# Design review: an antibody Fv against a Caulobacter DUF2188 protein

The chemical problem at this site is to cover exposed hydrophobic side chains while satisfying the polar groups scattered among them. The target, a DUF2188 domain-containing protein from Caulobacter, presents leucine, isoleucine and phenylalanine on its strands, close to arginine and glutamate and bordered by polar loops. A binder has to shield the greasy patches from water without stranding a charge.

All structures and binding effects described here are computed predictions, not laboratory measurements.

Target sequence, possibly a single domain of the protein: MPAASRNDVSRTVSTFPAVSLLRIEPLNGGWVLFCDRNALAQIFRSGAEAERQARRQARVLASCGFVPRLAVVDRAGNLTRVRL

Starting Fv: VH: QVQLVQSGSELKKPGASVKVSCKASGYTFTNYVINWVRQAPGQGLEWMGWINTFTGKSTYAQGFTGRFVFSLDTSVSTAYLQISSLKAEDTAVYYCARFPDSKYGWGSSSYGMGVWGQGTTVTVSS VL: DIQMTQSPSTLSASVGDRVTITCRASQSIYDLLAWYQQKPGKAPKLLIYKASTLQSGVPSRFSGSGSGTEFTLTISSLQPDDFATYYCQQLVQEPRTFGQGTKLEIK

Backbone model:
Amino acid sequence: MPAASRNDVSRTVSTFPAVSLLRIEPLNGGWVLFCDRNALAQIFRSGAEAERQARRQARVLASCGFVPRLAVVDRAGNLTRVRL
Amino acid sequence: QVQLVQSGSELKKPGASVKVSCKASGYTFTNYVINWVRQAPGQGLEWMGWINTFTGKSTYAQGFTGRFVFSLDTSVSTAYLQISSLKAEDTAVYYCARFPDSKYGWGSSSYGMGVWGQGTTVTVSS
Amino acid sequence: DIQMTQSPSTLSASVGDRVTITCRASQSIYDLLAWYQQKPGKAPKLLIYKASTLQSGVPSRFSGSGSGTEFTLTISSLQPDDFATYYCQQLVQEPRTFGQGTKLEIK
Repeated sequence: MPAASRNDVSRTVSTFPAVSLLRIEPLNGGWVLFCDRNALAQIFRSGAEAERQARRQARVLASCGFVPRLAVVDRAGNLTRVRL
Repeated sequence: QVQLVQSGSELKKPGASVKVSCKASGYTFTNYVINWVRQAPGQGLEWMGWINTFTGKSTYAQGFTGRFVFSLDTSVSTAYLQISSLKAEDTAVYYCARFPDSKYGWGSSSYGMGVWGQGTTVTVSS
Repeated sequence: DIQMTQSPSTLSASVGDRVTITCRASQSIYDLLAWYQQKPGKAPKLLIYKASTLQSGVPSRFSGSGSGTEFTLTISSLQPDDFATYYCQQLVQEPRTFGQGTKLEIK
């Protein structure tokens, strides 16, 4: 395993579970999904596509021992925490 | 204090190698990506690539797929840039920068590089 | 690759002037553009992200606008501290290219 794999979820956990944040935000003409564990912003034409991808990534994060948290910002700027 | 502290300036001859370090403090190192940026004398900023500090996977821009290697030592929260077979054209300031600027909180992530190392000057001359 | 073209390359201005720097992308980058300020011998400093959002601690005389392919950075009343080189960067895809820079000089 690469040196970074020594930081697998079970070894980086302090006395609290490591949280991983997922956020969906509107863009002009699209939506961006950001995951703190994946620095590349992923762009979607619809919020529904972004949310489906966020849920897939959340399942992967959970399998690695993270606690995934998802928030969605609508086009009016309202932030909603999304139950996973 | 969130900061990135880079190793000191290097004077090298062509053909040598150099390893620049970038030590992070004040935050959880594996939660953020480290970018490497080059700036040749009198020139603009050039994105070299980035390393995912959680997975160890590196991505290099096209001009940096050969002699340039990113690596990590997560036990000391440090990223490295190694340049082998140094050429005079490698003379530049090399920066590390954290992406995104901030996270943890429902609306606090910046889509930009807000935390930069101070830069490491590498000079390659005969 | 997405090319980022800044104009002008050099701008001479006086304290108190309103200045505008333009950044054009070779294809749509939505709103995912950042602006940086760099002074000689120093690391770049993030000013604006997501085209128009001011980074914490940045003076309100700085503003950004645009989306898609055309973006501007505006300084409403130039201060002595603002003479620097300015860079835009797209954050849509790799490579995360910078513009070539705009040097803002005192007249």

Binder residues are marked HC for heavy chain or LC for light chain, and unmarked residues belong to the target. Numbering is sequential along each chain and follows no antibody scheme.

In the starting model, the heavy chain covers F34, A39 and F66, hydrogen-bonds to R37, and extends CDR-H3 to R23 and the strand bearing R69, L70 and A71. The light chain meets the stretch from E25 to G29, along with I43. Each variant carries one swap and is compared with the baseline, the best design up to that point.

## 1. HC K103P

Proline replaces HC K103, a CDR-H3 lysine with no consistent target contact. Predicted affinity is essentially unchanged, and the starting design remains the baseline.

The proline only grazes L21. Removing a charge and restricting the backbone seem to matter little here, probably because the position contributes little to the interface.

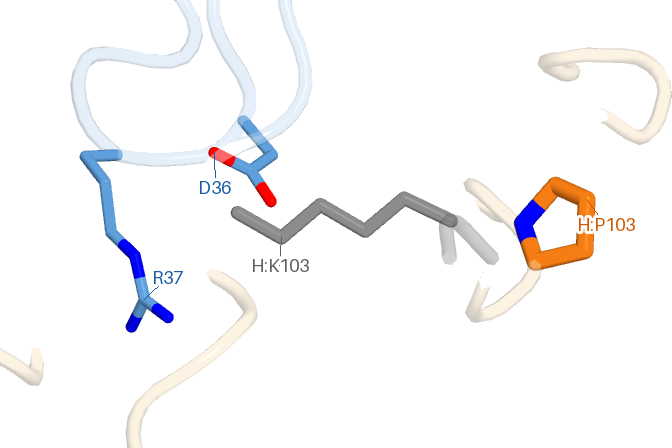
HC K103P near target D36 and R37, with the old side chain in gray, the new one in orange and target residues in blue. Dashes in these pictures mark polar contacts in a single prediction; the text counts only contacts that most of the models share.

## 2. HC T30L

HC T30, in CDR-H1, hydrogen-bonds to R37 through its own backbone. Swapping it for leucine is expected to leave affinity about level, so the baseline stands.

HC L30 makes the same bond. A main-chain interaction can survive a change of side chain, which likely explains the tolerance.

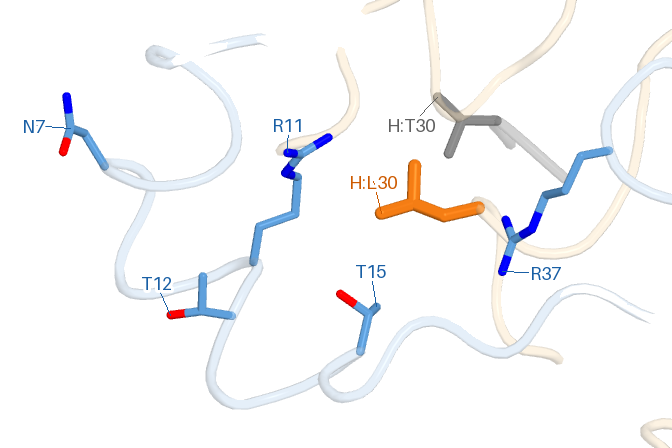
HC T30L with target N7, R11, T12, T15 and R37.

## 3. LC E94L

This swap puts leucine in place of LC E94, a CDR-L3 glutamate in marginal contact with L40. Predicted affinity rises sharply, and the variant becomes the baseline.

The leucine itself still only brushes L40, but HC W50 now rests against that residue as well. A carboxylate beside a hydrophobic side chain risks losing water without gaining a partner. Leucine plausibly removes that cost and lets a nonpolar cluster form around L40.

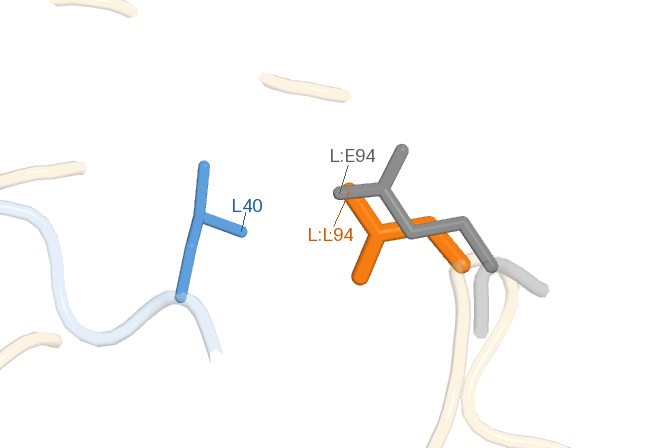
LC E94L beside target L40.

## 4. LC L32Q

LC L32, in CDR-L1, lies against L27 and is changed to glutamine. The swap is predicted to weaken binding greatly and is dropped.

The model cannot place this variant reliably, so its contacts are unknown. One reasonable inference is that glutamine, though similar in size, fails to reproduce leucine's particular fit against L27, and it also brings a polar amide to a nonpolar surface.

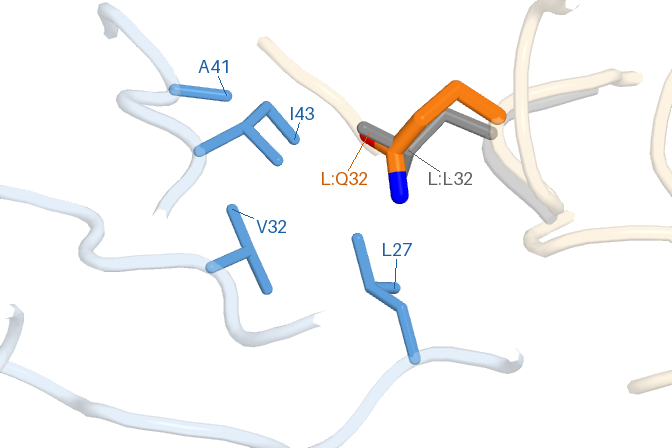
LC L32Q laid onto the earlier design's pose, with target L27, V32, A41 and I43.

## 5. HC F54V

Valine takes the place of HC F54, whose ring contacts F66 from CDR-H2. Predicted affinity falls steeply, leaving the baseline as it is.

HC V54 still touches F66, so the identity of the partner does not explain the loss. The likelier difference is the extent of contact, since a short, branched side chain offers F66 much less surface than an aromatic ring does.

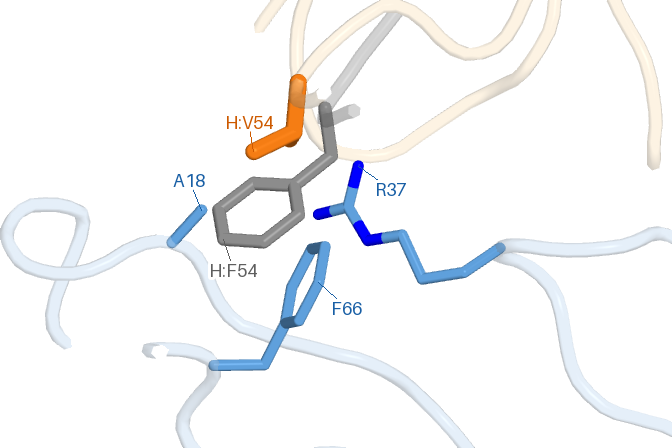
HC F54V with target A18, R37 and F66, the old binder laid onto the new pose.

## 6. LC L32I

Here LC L32, the neighbor of L27, becomes its isomer isoleucine. This is expected to reduce affinity severely, and leucine stays.

No dependable binding mode emerges. Isoleucine preserves volume and hydrophobicity, so polarity cannot account for both results at this position. Shape is the better explanation: isoleucine branches closer to the backbone, which may spoil the fit to L27 or disturb the loop.

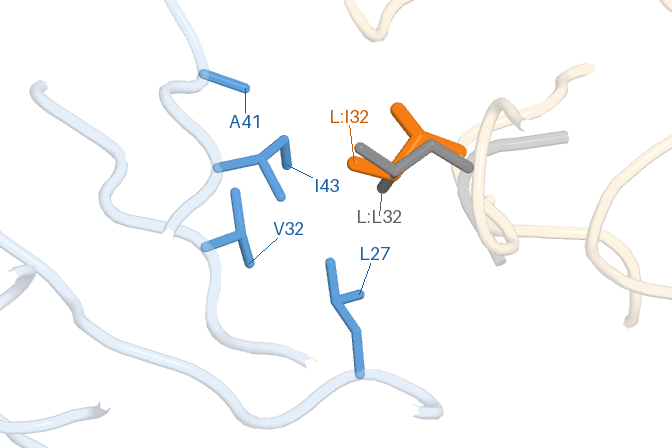
LC L32I with target L27, V32, A41 and I43.

## 7. HC F99K

HC F99 sits in CDR-H3 against F34 and A39, and the swap makes it lysine. Predicted affinity holds roughly steady, and the baseline is retained.

The lysine makes only faint contact with D36, and the Fv shifts on the target. HC N31 loses its hydrogen bond to R37, HC P100 leaves F34, and HC Y104 moves from L21 to R23, V73 and L79. The new contacts may offset the lost ones, so this tie does not show that phenylalanine is idle in the original arrangement.

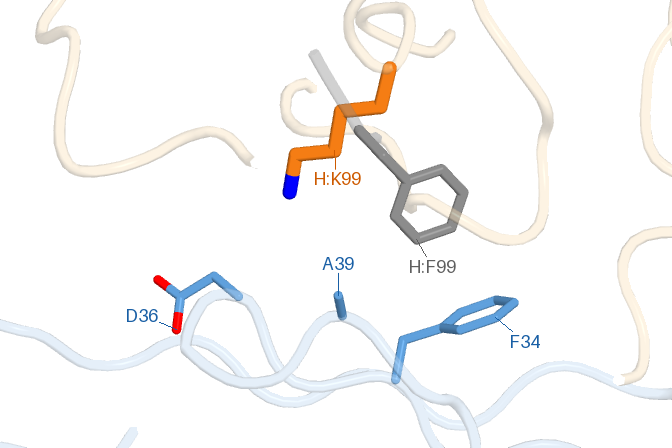
HC F99K with target F34, D36 and A39.

## 8. LC L91K

Lysine is introduced at LC L91, a CDR-L3 residue that just reaches A41. The variant is predicted to weaken binding by a wide margin and is not kept.

LC K91 is equally marginal against A41, and HC W106 gains contact with L21. Neither observation explains the decline. The leucine may support the surrounding loops from a sheltered position where a charge is costly, but that is conjecture.

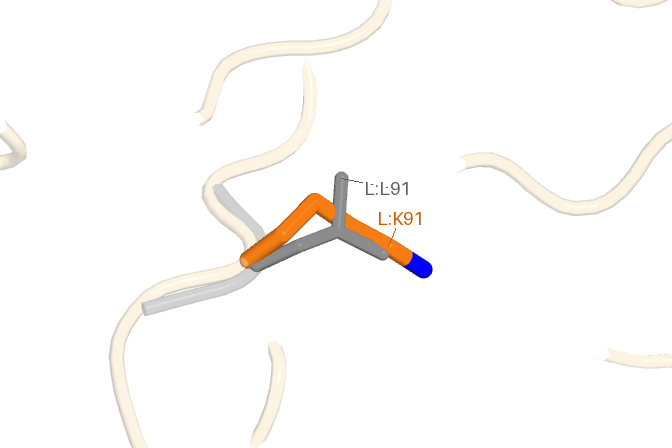
LC L91K, with the old binder laid onto the new pose and no target residue close enough to be drawn.

## 9. LC V92Q

LC V92, also in CDR-L3, leans on I43 and is swapped for glutamine. Predicted affinity falls a long way, so valine is retained.

The complex becomes too uncertain to read contacts from. Valine offers I43 a compact hydrocarbon surface, whereas glutamine is both longer and polar. Either property could be responsible.

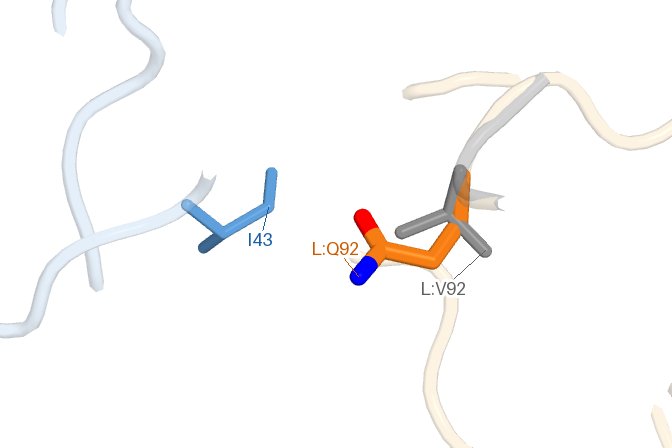
LC V92Q laid onto the earlier design's pose, beside target I43.

## 10. LC D31Y

LC D31, in CDR-L1, contacts L27 and N28 and hydrogen-bonds to the N28 backbone. Tyrosine in its place is expected to reduce affinity drastically, and the baseline does not change.

The model finds no trustworthy placement for this variant. A carboxylate is well suited to accepting a hydrogen bond from a backbone NH. Tyrosine probably cannot present its oxygen at the same spot, and its ring may crowd the target loop.

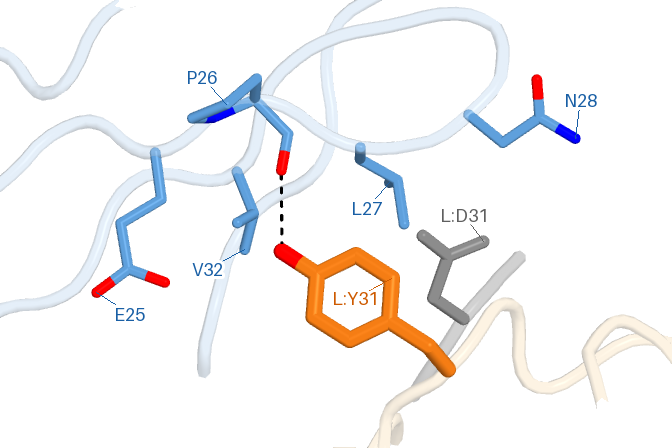
LC D31Y with target E25, P26, L27, N28 and V32.

## 11. LC Y30D

Aspartate replaces LC Y30, whose ring spans L27, G29 and I43. Predicted affinity falls heavily, and the swap is set aside.

The position of the Fv is again poorly defined. Tyrosine can cover both aliphatic target residues at once, while aspartate would probably leave them exposed and put a charge beside them.

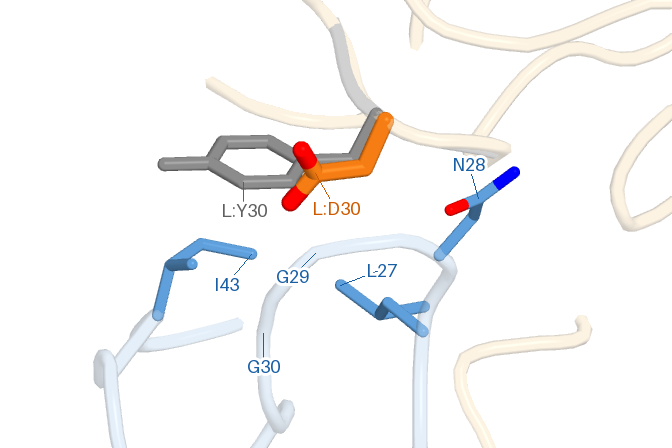
LC Y30D laid onto the earlier design's pose, with target L27, N28, G29, G30 and I43.

## 12. LC D31E

This swap lengthens LC D31, which touches L27 and N28 and bonds to the N28 backbone, by one methylene. It is expected to enhance affinity, and the variant, now carrying LC E94L and LC D31E, becomes the baseline.

LC E31 keeps the same contacts. Nearby, the hydrogen bonds from LC K50 to the P26 backbone and from LC S67 to N28 disappear, so the contacts alone do not explain the gain. The extra reach may let the carboxylate meet N28 with less strain. Read alongside the tyrosine result, this suggests a preference for a slender acidic side chain.

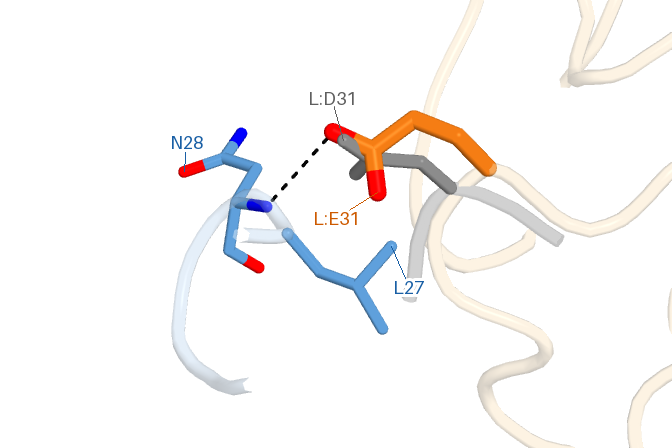
LC D31E with target L27 and N28.

## 13. LC K50H

LC K50, in CDR-L2, forms a salt bridge with E25 and is changed to histidine. The swap is predicted to weaken binding markedly, so the baseline keeps lysine.

LC H50 only skims E25 and F34, and the Fv moves. HC N31 and HC N52 lose their hydrogen bonds to R37, and HC F99 separates from F34. HC F54 picks up R37, and HC Y104 picks up R23 and E25. Histidine is shorter than lysine and mostly neutral at physiological pH, so it likely cannot supply the ion pair that helps hold the Fv in register.

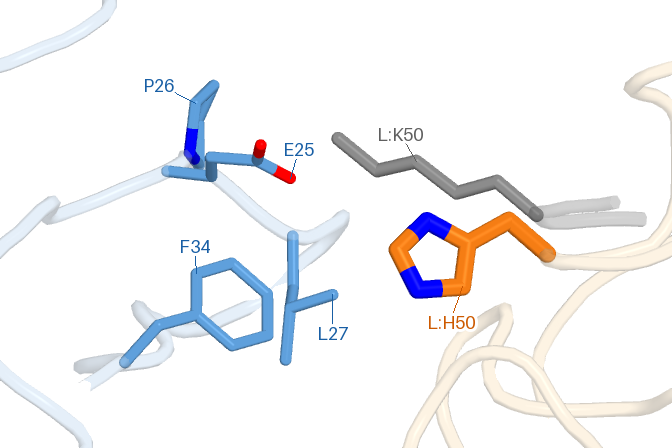
LC K50H with target E25, P26, L27 and F34.

## 14. LC K50E

Glutamate now replaces LC K50, the salt-bridge partner of E25. Predicted affinity falls dramatically, and the variant is discarded.

No reliable complex is obtained. The swap would remove the ion pair and bring like charges together. Both variants at this position are consistent with E25 favoring a positive partner long enough to reach it.

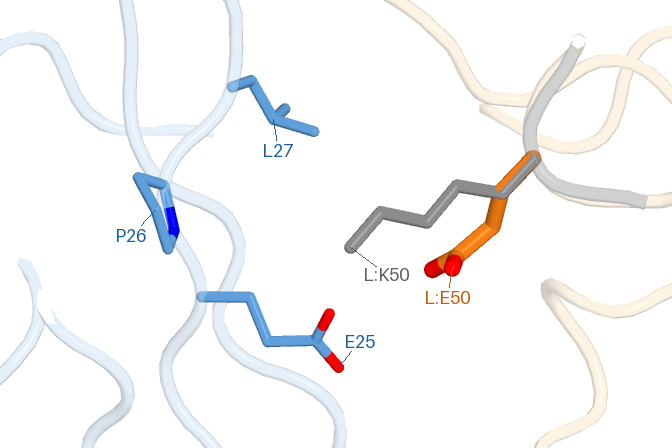
LC K50E laid onto the earlier design's pose, with target E25, P26 and L27.

## 15. HC W50S

HC W50 covers A39 and L40 in the baseline, and this variant reduces it to serine. The swap is expected to reduce affinity and is not carried forward.

Serine makes no lasting contact with the target. Removing the indole presumably opens a gap in the hydrophobic cluster around L40.

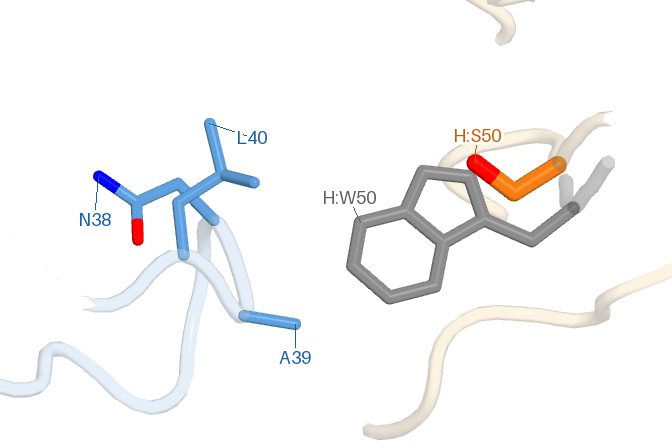
HC W50S with target N38, A39 and L40.

## 16. HC S109G

HC S109, in CDR-H3, rests against R23 and is trimmed to glycine. Predicted affinity falls, so serine remains.

The glycine has no persistent target contact, and HC Y111 loses a hydrogen bond that it makes to E25 in the baseline. Glycine both removes the side chain and frees the backbone, so the loop may become less able to hold its neighboring residues in place.

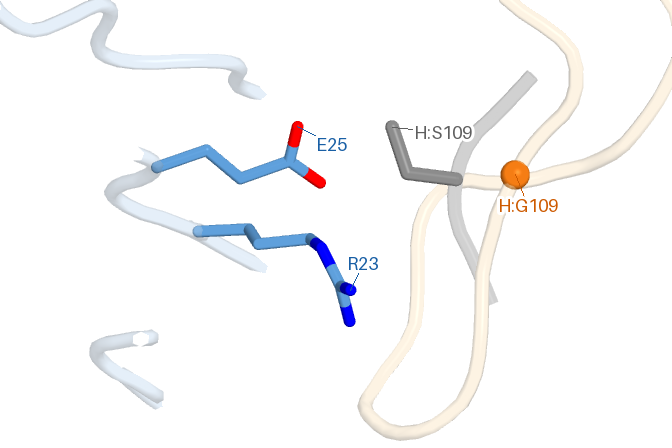
HC S109G with target R23 and E25.

## 17. LC L94W

LC L94, which sits firmly against L40 in the current baseline, is enlarged to tryptophan. This is predicted to weaken binding, and leucine is kept.

LC W94 contacts L40, but HC W50 no longer does, and LC V92 loses I43. The larger ring appears to take up room at its neighbors' expense. Across glutamate, leucine and tryptophan, the results suggest a preference for a nonpolar side chain of moderate size.

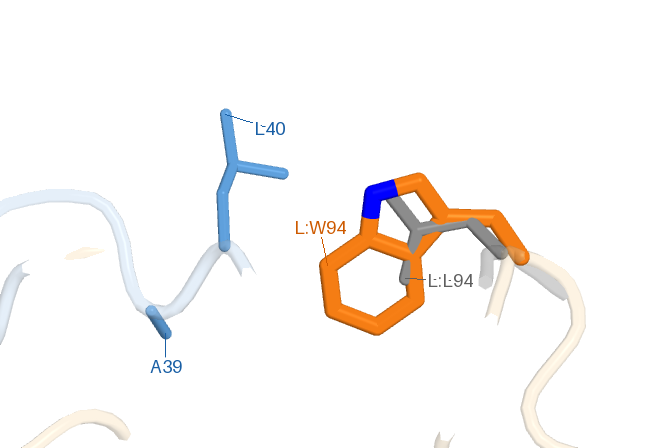
LC L94W with target A39 and L40.

## The resulting design

The best design overall carries LC E94L and LC D31E. Its predicted affinity is far above that of the starting Fv, and its interface is modelled with confidence.

Final Fv: VH: QVQLVQSGSELKKPGASVKVSCKASGYTFTNYVINWVRQAPGQGLEWMGWINTFTGKSTYAQGFTGRFVFSLDTSVSTAYLQISSLKAEDTAVYYCARFPDSKYGWGSSSYGMGVWGQGTTVTVSS VL: DIQMTQSPSTLSASVGDRVTITCRASQSIYELLAWYQQKPGKAPKLLIYKASTLQSGVPSRFSGSGSGTEFTLTISSLQPDDFATYYCQQLVQLPRTFGQGTKLEIK

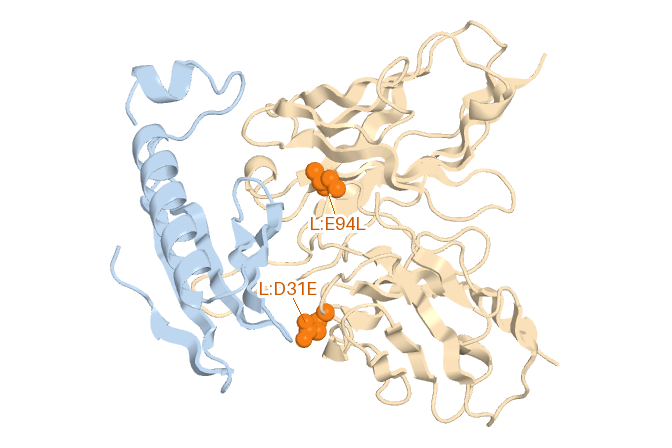
The whole final complex, with the target in pale blue, the binder in pale orange and side chains that differ from the start as orange spheres.

## What this target wants from a binder

The predictions favor closely fitted hydrophobic cover. L27 and I43 are served by the aromatic LC Y30, and I43 also by the compact LC V92. L40 is best met by the medium-sized LC L94 together with the broad ring of HC W50, and F66 by the aromatic HC F54. Leucine is also favored at LC 32 and LC 91, although neither is a firm contact in the final model.

Among the polar positions, the predictions favor lysine at LC 50 to pair with E25, glutamate at LC 31 for the N28 backbone, and serine over glycine at HC 109 beside R23. The final interface also includes HC W106 against R69, L70, A71 and R81, HC Y111 against E25 and F34, and hydrogen bonds from HC N31 and HC N52 to R37 and from LC R96 to the A39 backbone. These binder positions are untested, so their preferences remain open.

HC 30 and HC 103 tolerate the swaps tried, as does HC 99 with a shift in pose. The predictions argue against polar or charged replacements for the light chain's hydrophobic residues, loss of the positive charge facing E25, smaller side chains at HC 50 or HC 54, and bulky rings at LC 31 or LC 94.